# A nanobody against ribosomal protein uL24

How can a binder grip a surface crowded with both positive and negative charges? This site on uL24, a bacterial large ribosomal subunit protein, poses that problem. Its lysines and arginine offer charged tips for pairing and hydrocarbon stems for packing. Every structure and outcome here comes from prediction, and none from measurement.

Target: MGKINIKKGDLVQVITGAKAERGGDRGKQGKVLRVFTESNRVLVEGINRVTKHTKVGQSQRGSKTGGIEIVEAPIHISNVALVDPSTKKTTRVGYRLETVERDGRERVTRVRFAKSSGKDLA

Starting nanobody: QVQLVESGGGLVQAGGSLRLSCAASGFRNSPKYEWWYRQAPGKEREWVAAITTGSGSTWYADSVKGRFTISRDNAKNTVYLQMNSLKPEDTAVYYCNVTEMRGRPSSSDYWGQGTQVTVSA

In silico complex, binder last:
């Protein structure tokens, strides 16, 4: 689907790739740090960590090369599922409309909820 | 202290109806969210229906949409679950659940003792 229902702050679980015991991320949960709507990708805390090599310390001299960094890289939303924080399990997302009063006027807002528990998602 | 008492369970034939009640007392503030859950033998507890006390919005698990209706009597501080077109797979202990705060995961959840619903074929 082309629509992103994942927001910054959501808890997600990696559902593809190698299992954690084989050095992959499948089964790991993390908070969404950023959403990239044009590419349908998310940056997830502690997930899809990659090693970056900088040219500083490319020498074979050994001791401290300052050029190795571990950073999170974005992952496509098809590789994650939203997690219900109350159950810590993956969940499908439901939607409902609520009418709220703001500044004396009625407004309709769309509320996301976890289908597994019925509880609201931020 | 908060107390929740479910009632209205029983034995009913498939296709029949039951109405469950959940009487609540001891809240300092009216609950914002009230839920019904159920648990069949050997299965995990699952959510069934929810209602907000303010706007009266309701929402349901897919397995019960169109058959179950949650409602609330604010004067009696009581939540109801009208269950129609009952099926054997609806057999479970039904629990009401209340959170005093918004719908985030909360340490302030309150649960009743449950009421048995048995639907015979």
């Amino acid at each position: 689907m082309g629509k992103i229902n994942i927001k910054k702050g959501d808890l997600v679980q990696v559902i593809t790739g190698a299992k954690a015991e084989r050095g992959g991320d499948r089964g790991k949960q993390g908070k969404v740090l950023r959403v990239f709507t044009e590419s349908n990708r998310v940056l997830v805390e502690g997930i899809n960590r990659v090693t970056k090599h900088t040219k500083v310390g490319q020498s074979q001299r050994g001791s401290k090369t300052g050029g190795i960094e571990i950073v999170e890289a974005p992952i496509h939303i098809s590789n994650v599922a939203l997690v219900d924080p109350s159950t810590k399990k993956t969940t499908r997302v439901g939607y409902r409309l609520e009418t709220v009063e703001r500044d004396g006027r009625e407004r309709v807002t769309r509320v996301r909820f976890a289908k597994s528990s019925g509880k609201d998602l931020a | 202290q908060v107390q929740l008492v479910e009632s209205g369970g029983g034995l009913v034939q498939a296709g029949g109806s039951l109405r469950l009640s959940c009487a609540a007392s001891g809240f300092r503030n009216s609950p914002k969210y009230e839920w019904w859950y159920r648990q069949a033998p050997g299965k995990e507890r699952e959510w069934v229906a929810a209602i907000t006390t303010g706007s009266g919005s309701t929402w349901y698990a897919d397995s019960v949409k169109g058959r179950f209706t949650i409602s609330r009597d604010n004067a009696k501080n009581t939540v109801y679950l009208q269950m129609n077109s009952l099926k054997p797979e609806d057999t479970a202990v039904y629990y009401c659940n209340v959170t005093e705060m918004r719908g985030r995961p909360s340490s302030s959840d309150y649960w009743g003792q449950g009421t048995q619903v048995t639907v015979s074929a």

Numbering is sequential along each chain, not by an antibody scheme. All substitutions are in the binder, and each step is compared with the working design, the best so far.

## The CDR2 face

Problem: Does Ser57Ala weaken or strengthen binding?

Solution: Neither; predicted binding is steady. In CDR2, alanine rests against target Glu98 as serine does, suggesting that the hydroxyl is dispensable here. Binder Tyr37 loses a backbone hydrogen bond to target Ser117. The working design is unchanged.

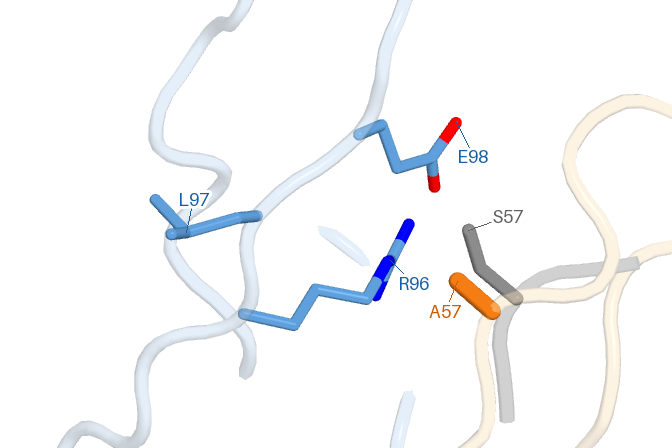
Ser57Ala beside target Arg96, Leu97 and Glu98, with the old side chain gray, the new orange and target residues blue. The close-ups each come from a single predicted structure, whose polar contacts are dashed; only those that persist from model to model count as bonds in the text.

Problem: Could Ser57Arg, Trp59Asp and Asp109Trp together weaken the interaction?

Solution: Yes, it likely weakens greatly. No reliable pose emerges. Binder Trp59 normally lies against target Arg96 and Phe113 and hydrogen-bonds to the target's Gly118 backbone. Aspartate cannot supply that broad surface, though the other substitutions may contribute.

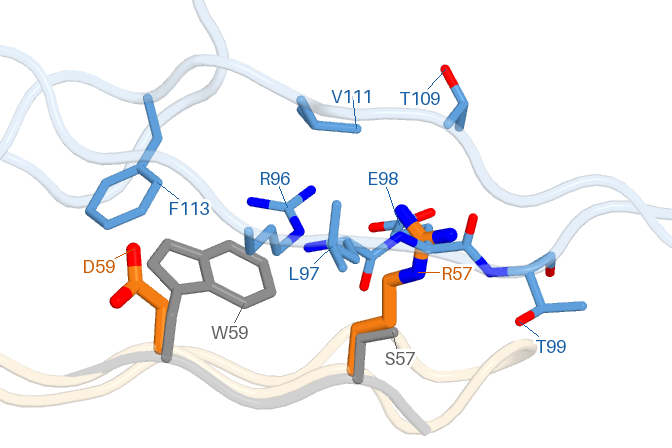
Trp59Asp and Ser57Arg, overlaid on the earlier pose, near target Arg96, Glu98 and Phe113.

Problem: What is expected of Trp59Leu with Thr99Ser?

Solution: Binding is likely much impaired. The complex is uncertain. Binder Thr99, in CDR3, only grazes target Lys119, so suspicion falls on leucine, which is hydrophobic but lacks tryptophan's flat ring and hydrogen-bond donor.

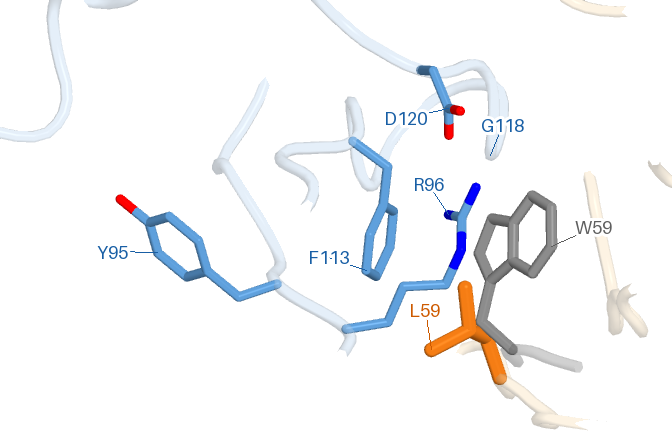
Trp59Leu near target Arg96, Phe113 and Gly118.

Problem: Can I order Trp35Asn, Ser55Lys and Trp59His together without losing binding?

Solution: No, predicted binding drops sharply. The model cannot place this variant reliably. Two large binder rings shrink at once, including CDR1's Trp35, which lies against target Lys119. Lost packing is a plausible cause.

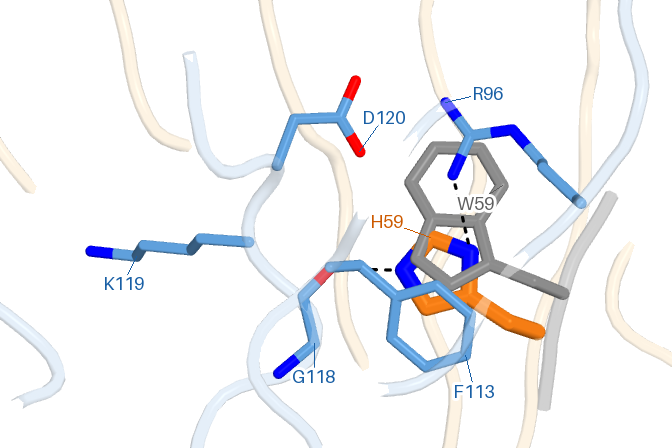
Trp59His near target Arg96, Phe113 and Gly118.

Problem: Does Ser55Asn weaken or strengthen binding?

Solution: Neither, by prediction. Both small polar residues merely brush target Glu98 and Thr99 from CDR2, so little seems gained or lost. The working design keeps serine.

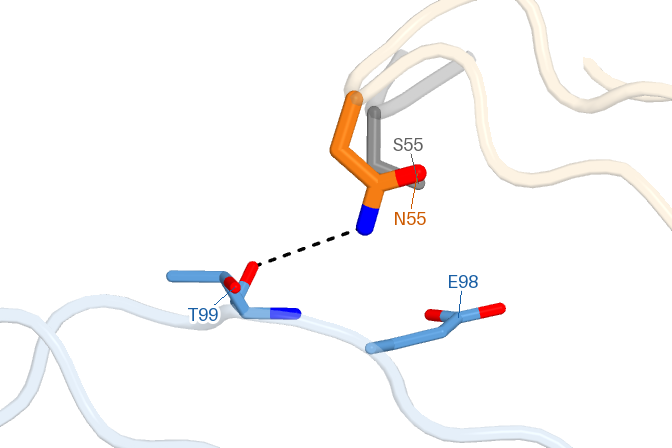
Ser55Asn beside target Glu98 and Thr99.

## CDR3, CDR1 and their neighbors

Problem: Could Asp109Trp alone weaken the interaction?

Solution: Unlikely; it should stay similar. This CDR3 position trades a salt bridge with target Lys119 for packing against it. Binder Arg102 gains salt bridges to target Glu98 and Asp120, while nearing the like-charged target Arg96. The exchanges may balance, and the substitution is not kept.

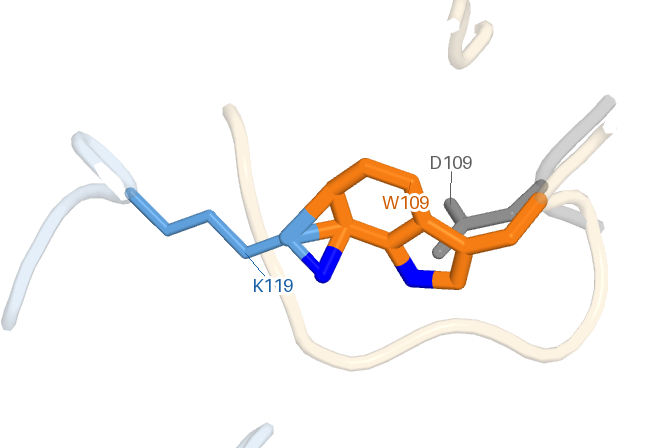
Asp109Trp beside target Lys119.

Problem: How should Pro105Trp compare with the working design?

Solution: Binding is likely impaired. Binder Pro105 sits against target Ser86, whereas the variant has no dependable pose. Proline restricts the backbone, so replacing it may loosen CDR3.

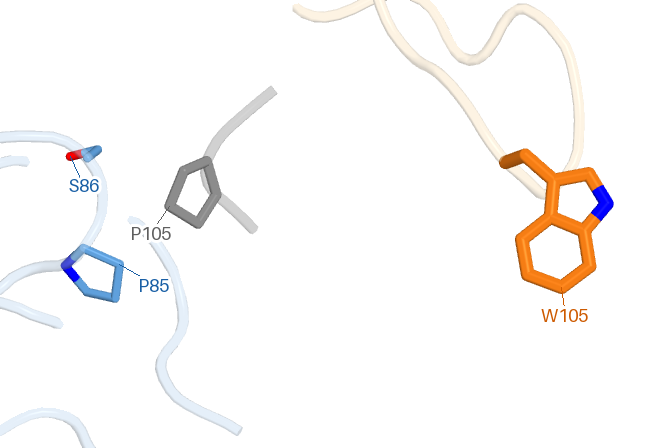
Pro105Trp, overlaid on the earlier pose, near target Pro85 and Ser86.

Problem: Can I safely order Ser57Tyr, Trp59Tyr and Pro105Lys together?

Solution: No, binding is expected to fall steeply. No convincing complex forms. Tyrosine keeps an aromatic ring at binder position 59 but may cover target Arg96 and Phe113 less well. Losing the proline could also explain the fall.

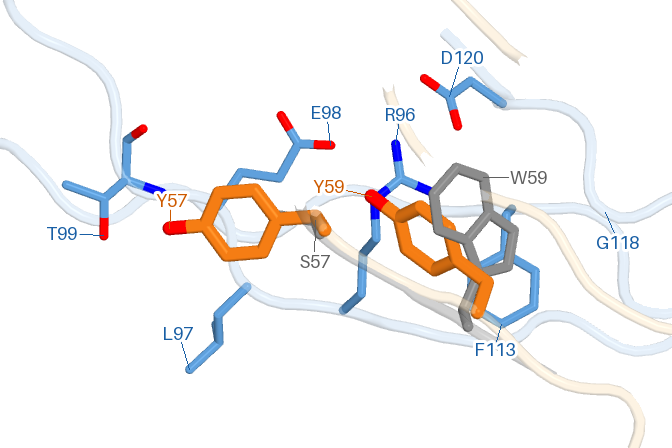
Trp59Tyr and Ser57Tyr, overlaid on the earlier pose, near target Arg96, Glu98 and Phe113.

Problem: Do Tyr33Phe, Ser55Ile and Asp109Glu together weaken or strengthen binding?

Solution: They weaken it in the prediction. The pose becomes uncertain. Binder Tyr33, in CDR1, hydrogen-bonds to target Asp120 through a hydroxyl that phenylalanine lacks, though that loss is not tested separately.

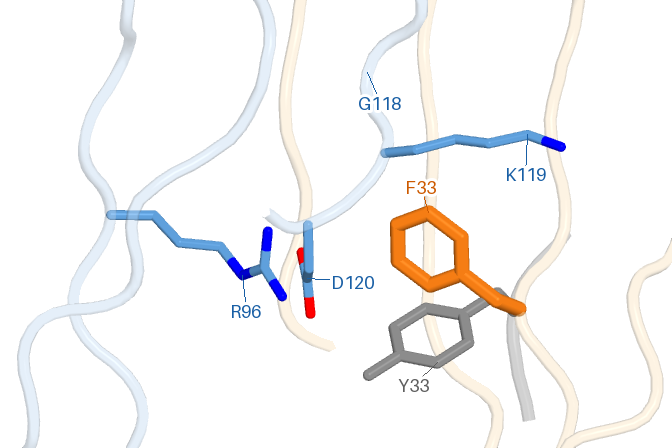
Tyr33Phe, overlaid on the earlier pose, near target Arg96, Lys119 and Asp120.

Problem: Could Tyr33Leu weaken the interaction?

Solution: Yes, a large loss is predicted. This substitution alone leaves no trustworthy pose. Leucine lacks both the ring and the hydroxyl that meets target Asp120, so both may matter.

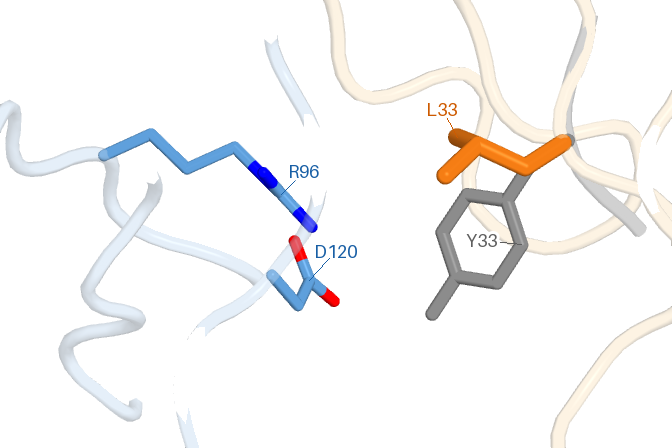
Tyr33Leu, overlaid on the earlier pose, near target Arg96 and Asp120.

## Along the target's strand and loop

Problem: What is expected of Ser55Leu with Pro105Val?

Solution: Binding is likely much impaired. Without a credible pose, contacts cannot assign the cause. Binder Ser55 contributes little contact, while every replacement of binder Pro105 has accompanied a decline.

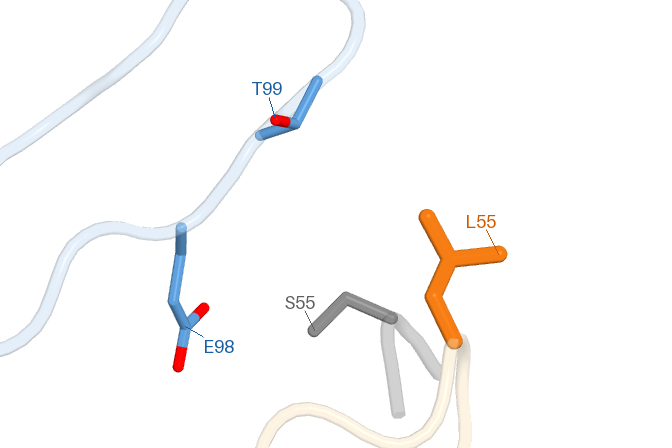
Ser55Leu, overlaid on the earlier pose, near target Glu98 and Thr99.

Problem: Can I order Ser55Leu with Gly103Ser without losing binding?

Solution: Yes, predicted binding improves. Binder Leu55 reaches target Thr99, Val100 and Glu106, plausibly burying more nonpolar surface. Binder Thr52 now meets target Glu98, and binder Ser57 bonds to the target's Thr99 backbone. In CDR3, serine gives up glycine's backbone hydrogen bond to target Asp120. Neither substitution earns sole credit, and both enter the working design.

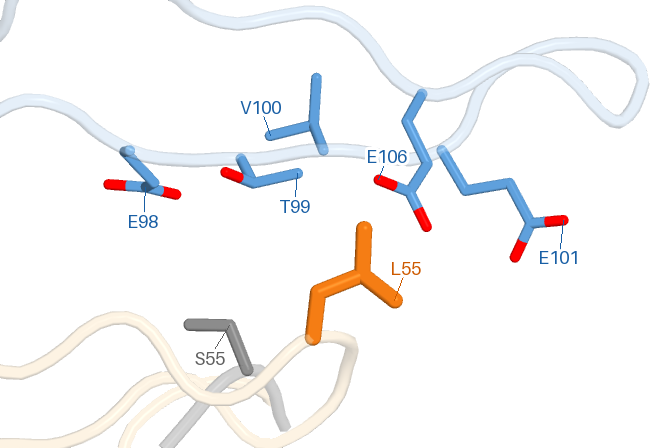
Ser55Leu near target Thr99, Val100 and Glu106.

Problem: Does Thr99Phe weaken or strengthen binding?

Solution: It weakens predicted binding greatly. Threonine hardly reaches target Lys119, and phenylalanine yields no firm pose. The ring may fit poorly among its present neighbors, but the contacts do not say.

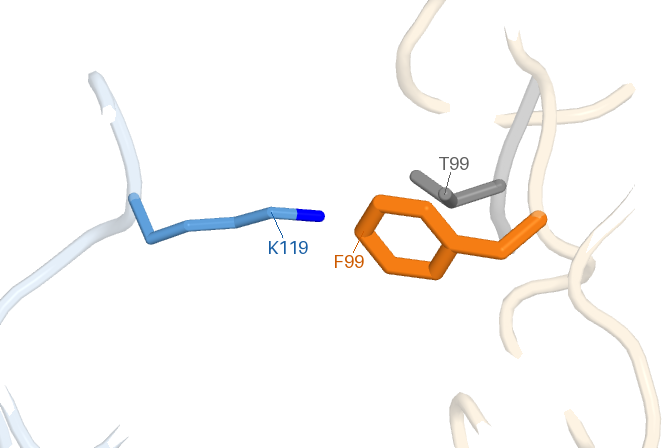
Thr99Phe, overlaid on the earlier pose, near target Lys119.

Problem: Could Trp35Tyr, Ser57Lys and Arg102His together weaken the interaction?

Solution: Unlikely; it should stay similar. Binder Tyr35 still lies against target Lys119. Binder Lys57 leaves target Glu98 and Thr99 for Arg96 and the Leu97 backbone. Histidine drops arginine's salt bridges to target Glu98 and Asp120, but also its possible repulsion from target Arg96. Binder Thr52 and Leu55 lose packing. These effects may offset, and none of the substitutions is kept.

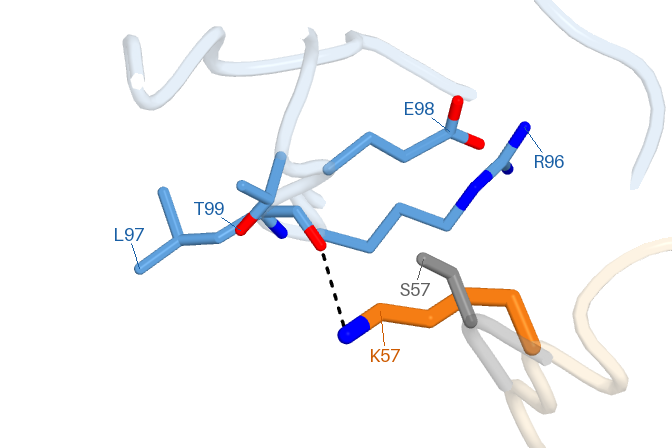
Ser57Lys near target Arg96, Leu97 and Glu98.

Problem: How should Asn97His, Thr99Phe and Met101Tyr together compare with the working design?

Solution: Binding is likely improved. Three CDR3 positions with little or no previous contact now surround target Lys119. Histidine hydrogen-bonds to it and both other rings pack against it, with tyrosine also covering target Asp120 and bonding to its backbone. Binder Trp35 gains a backbone bond to target Gly118, although some CDR2 contacts go. Since Thr99Phe fares badly alone, its fit apparently depends on its neighbors. All three are carried forward.

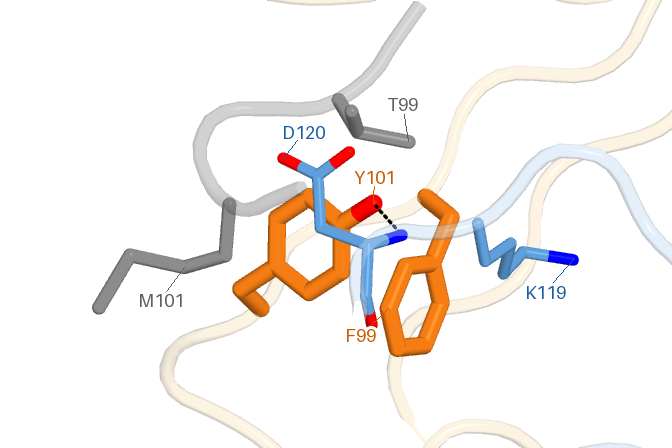
Met101Tyr and Thr99Phe beside target Lys119 and Asp120.

Problem: Can I order Thr52Asn without losing binding?

Solution: Yes, binding should improve, according to the model. Threonine skims target Arg96 and Glu98, and asparagine only Glu98, so the benefit may be indirect, through CDR2's shape. Binder Ser57 gains a hydrogen bond to target Glu98, and binder Leu55 shifts there from target Thr99. The substitution is kept.

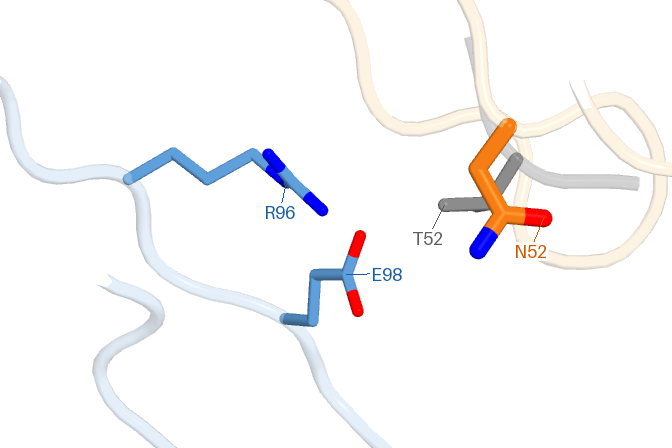
Thr52Asn near target Arg96 and Glu98.

## The whole interface

The best design carries Thr52Asn, Ser55Leu, Asn97His, Thr99Phe, Met101Tyr and Gly103Ser. Its predicted binding is far better than the start's, with moderate confidence in the interface.

Final nanobody: QVQLVESGGGLVQAGGSLRLSCAASGFRNSPKYEWWYRQAPGKEREWVAAINTGLGSTWYADSVKGRFTISRDNAKNTVYLQMNSLKPEDTAVYYCHVFEYRSRPSSSDYWGQGTQVTVSA

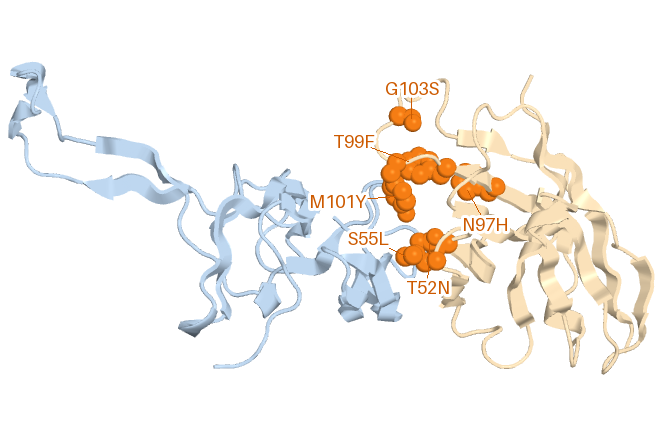
The final complex, with the target pale blue, the binder pale orange and substituted side chains as orange spheres.

The predictions favor aromatic rings around target Lys119, supplied by binder Trp35, His97, Phe99 and Tyr101, the last three introduced together. They favor binder Trp59 against target Arg96 and Phe113: every variant replacing it fares badly, though none tests it alone. Around target Glu98, they favor binder Leu55 for packing and Ser57 for hydrogen bonding, with Asn52 nearby.

The framework contributes too, although no step varies these positions. Binder Trp47 covers target Phe113 and the adjoining loop, and binder Tyr37 hydrogen-bonds to target Ser117 and Lys119. Binder Glu44 and Asp62 pair with target Lys89 and Lys115, respectively.

The predictions argue against shrinking binder Trp59, replacing binder Tyr33 or Pro105, and introducing Thr99Phe without its accompanying substitutions.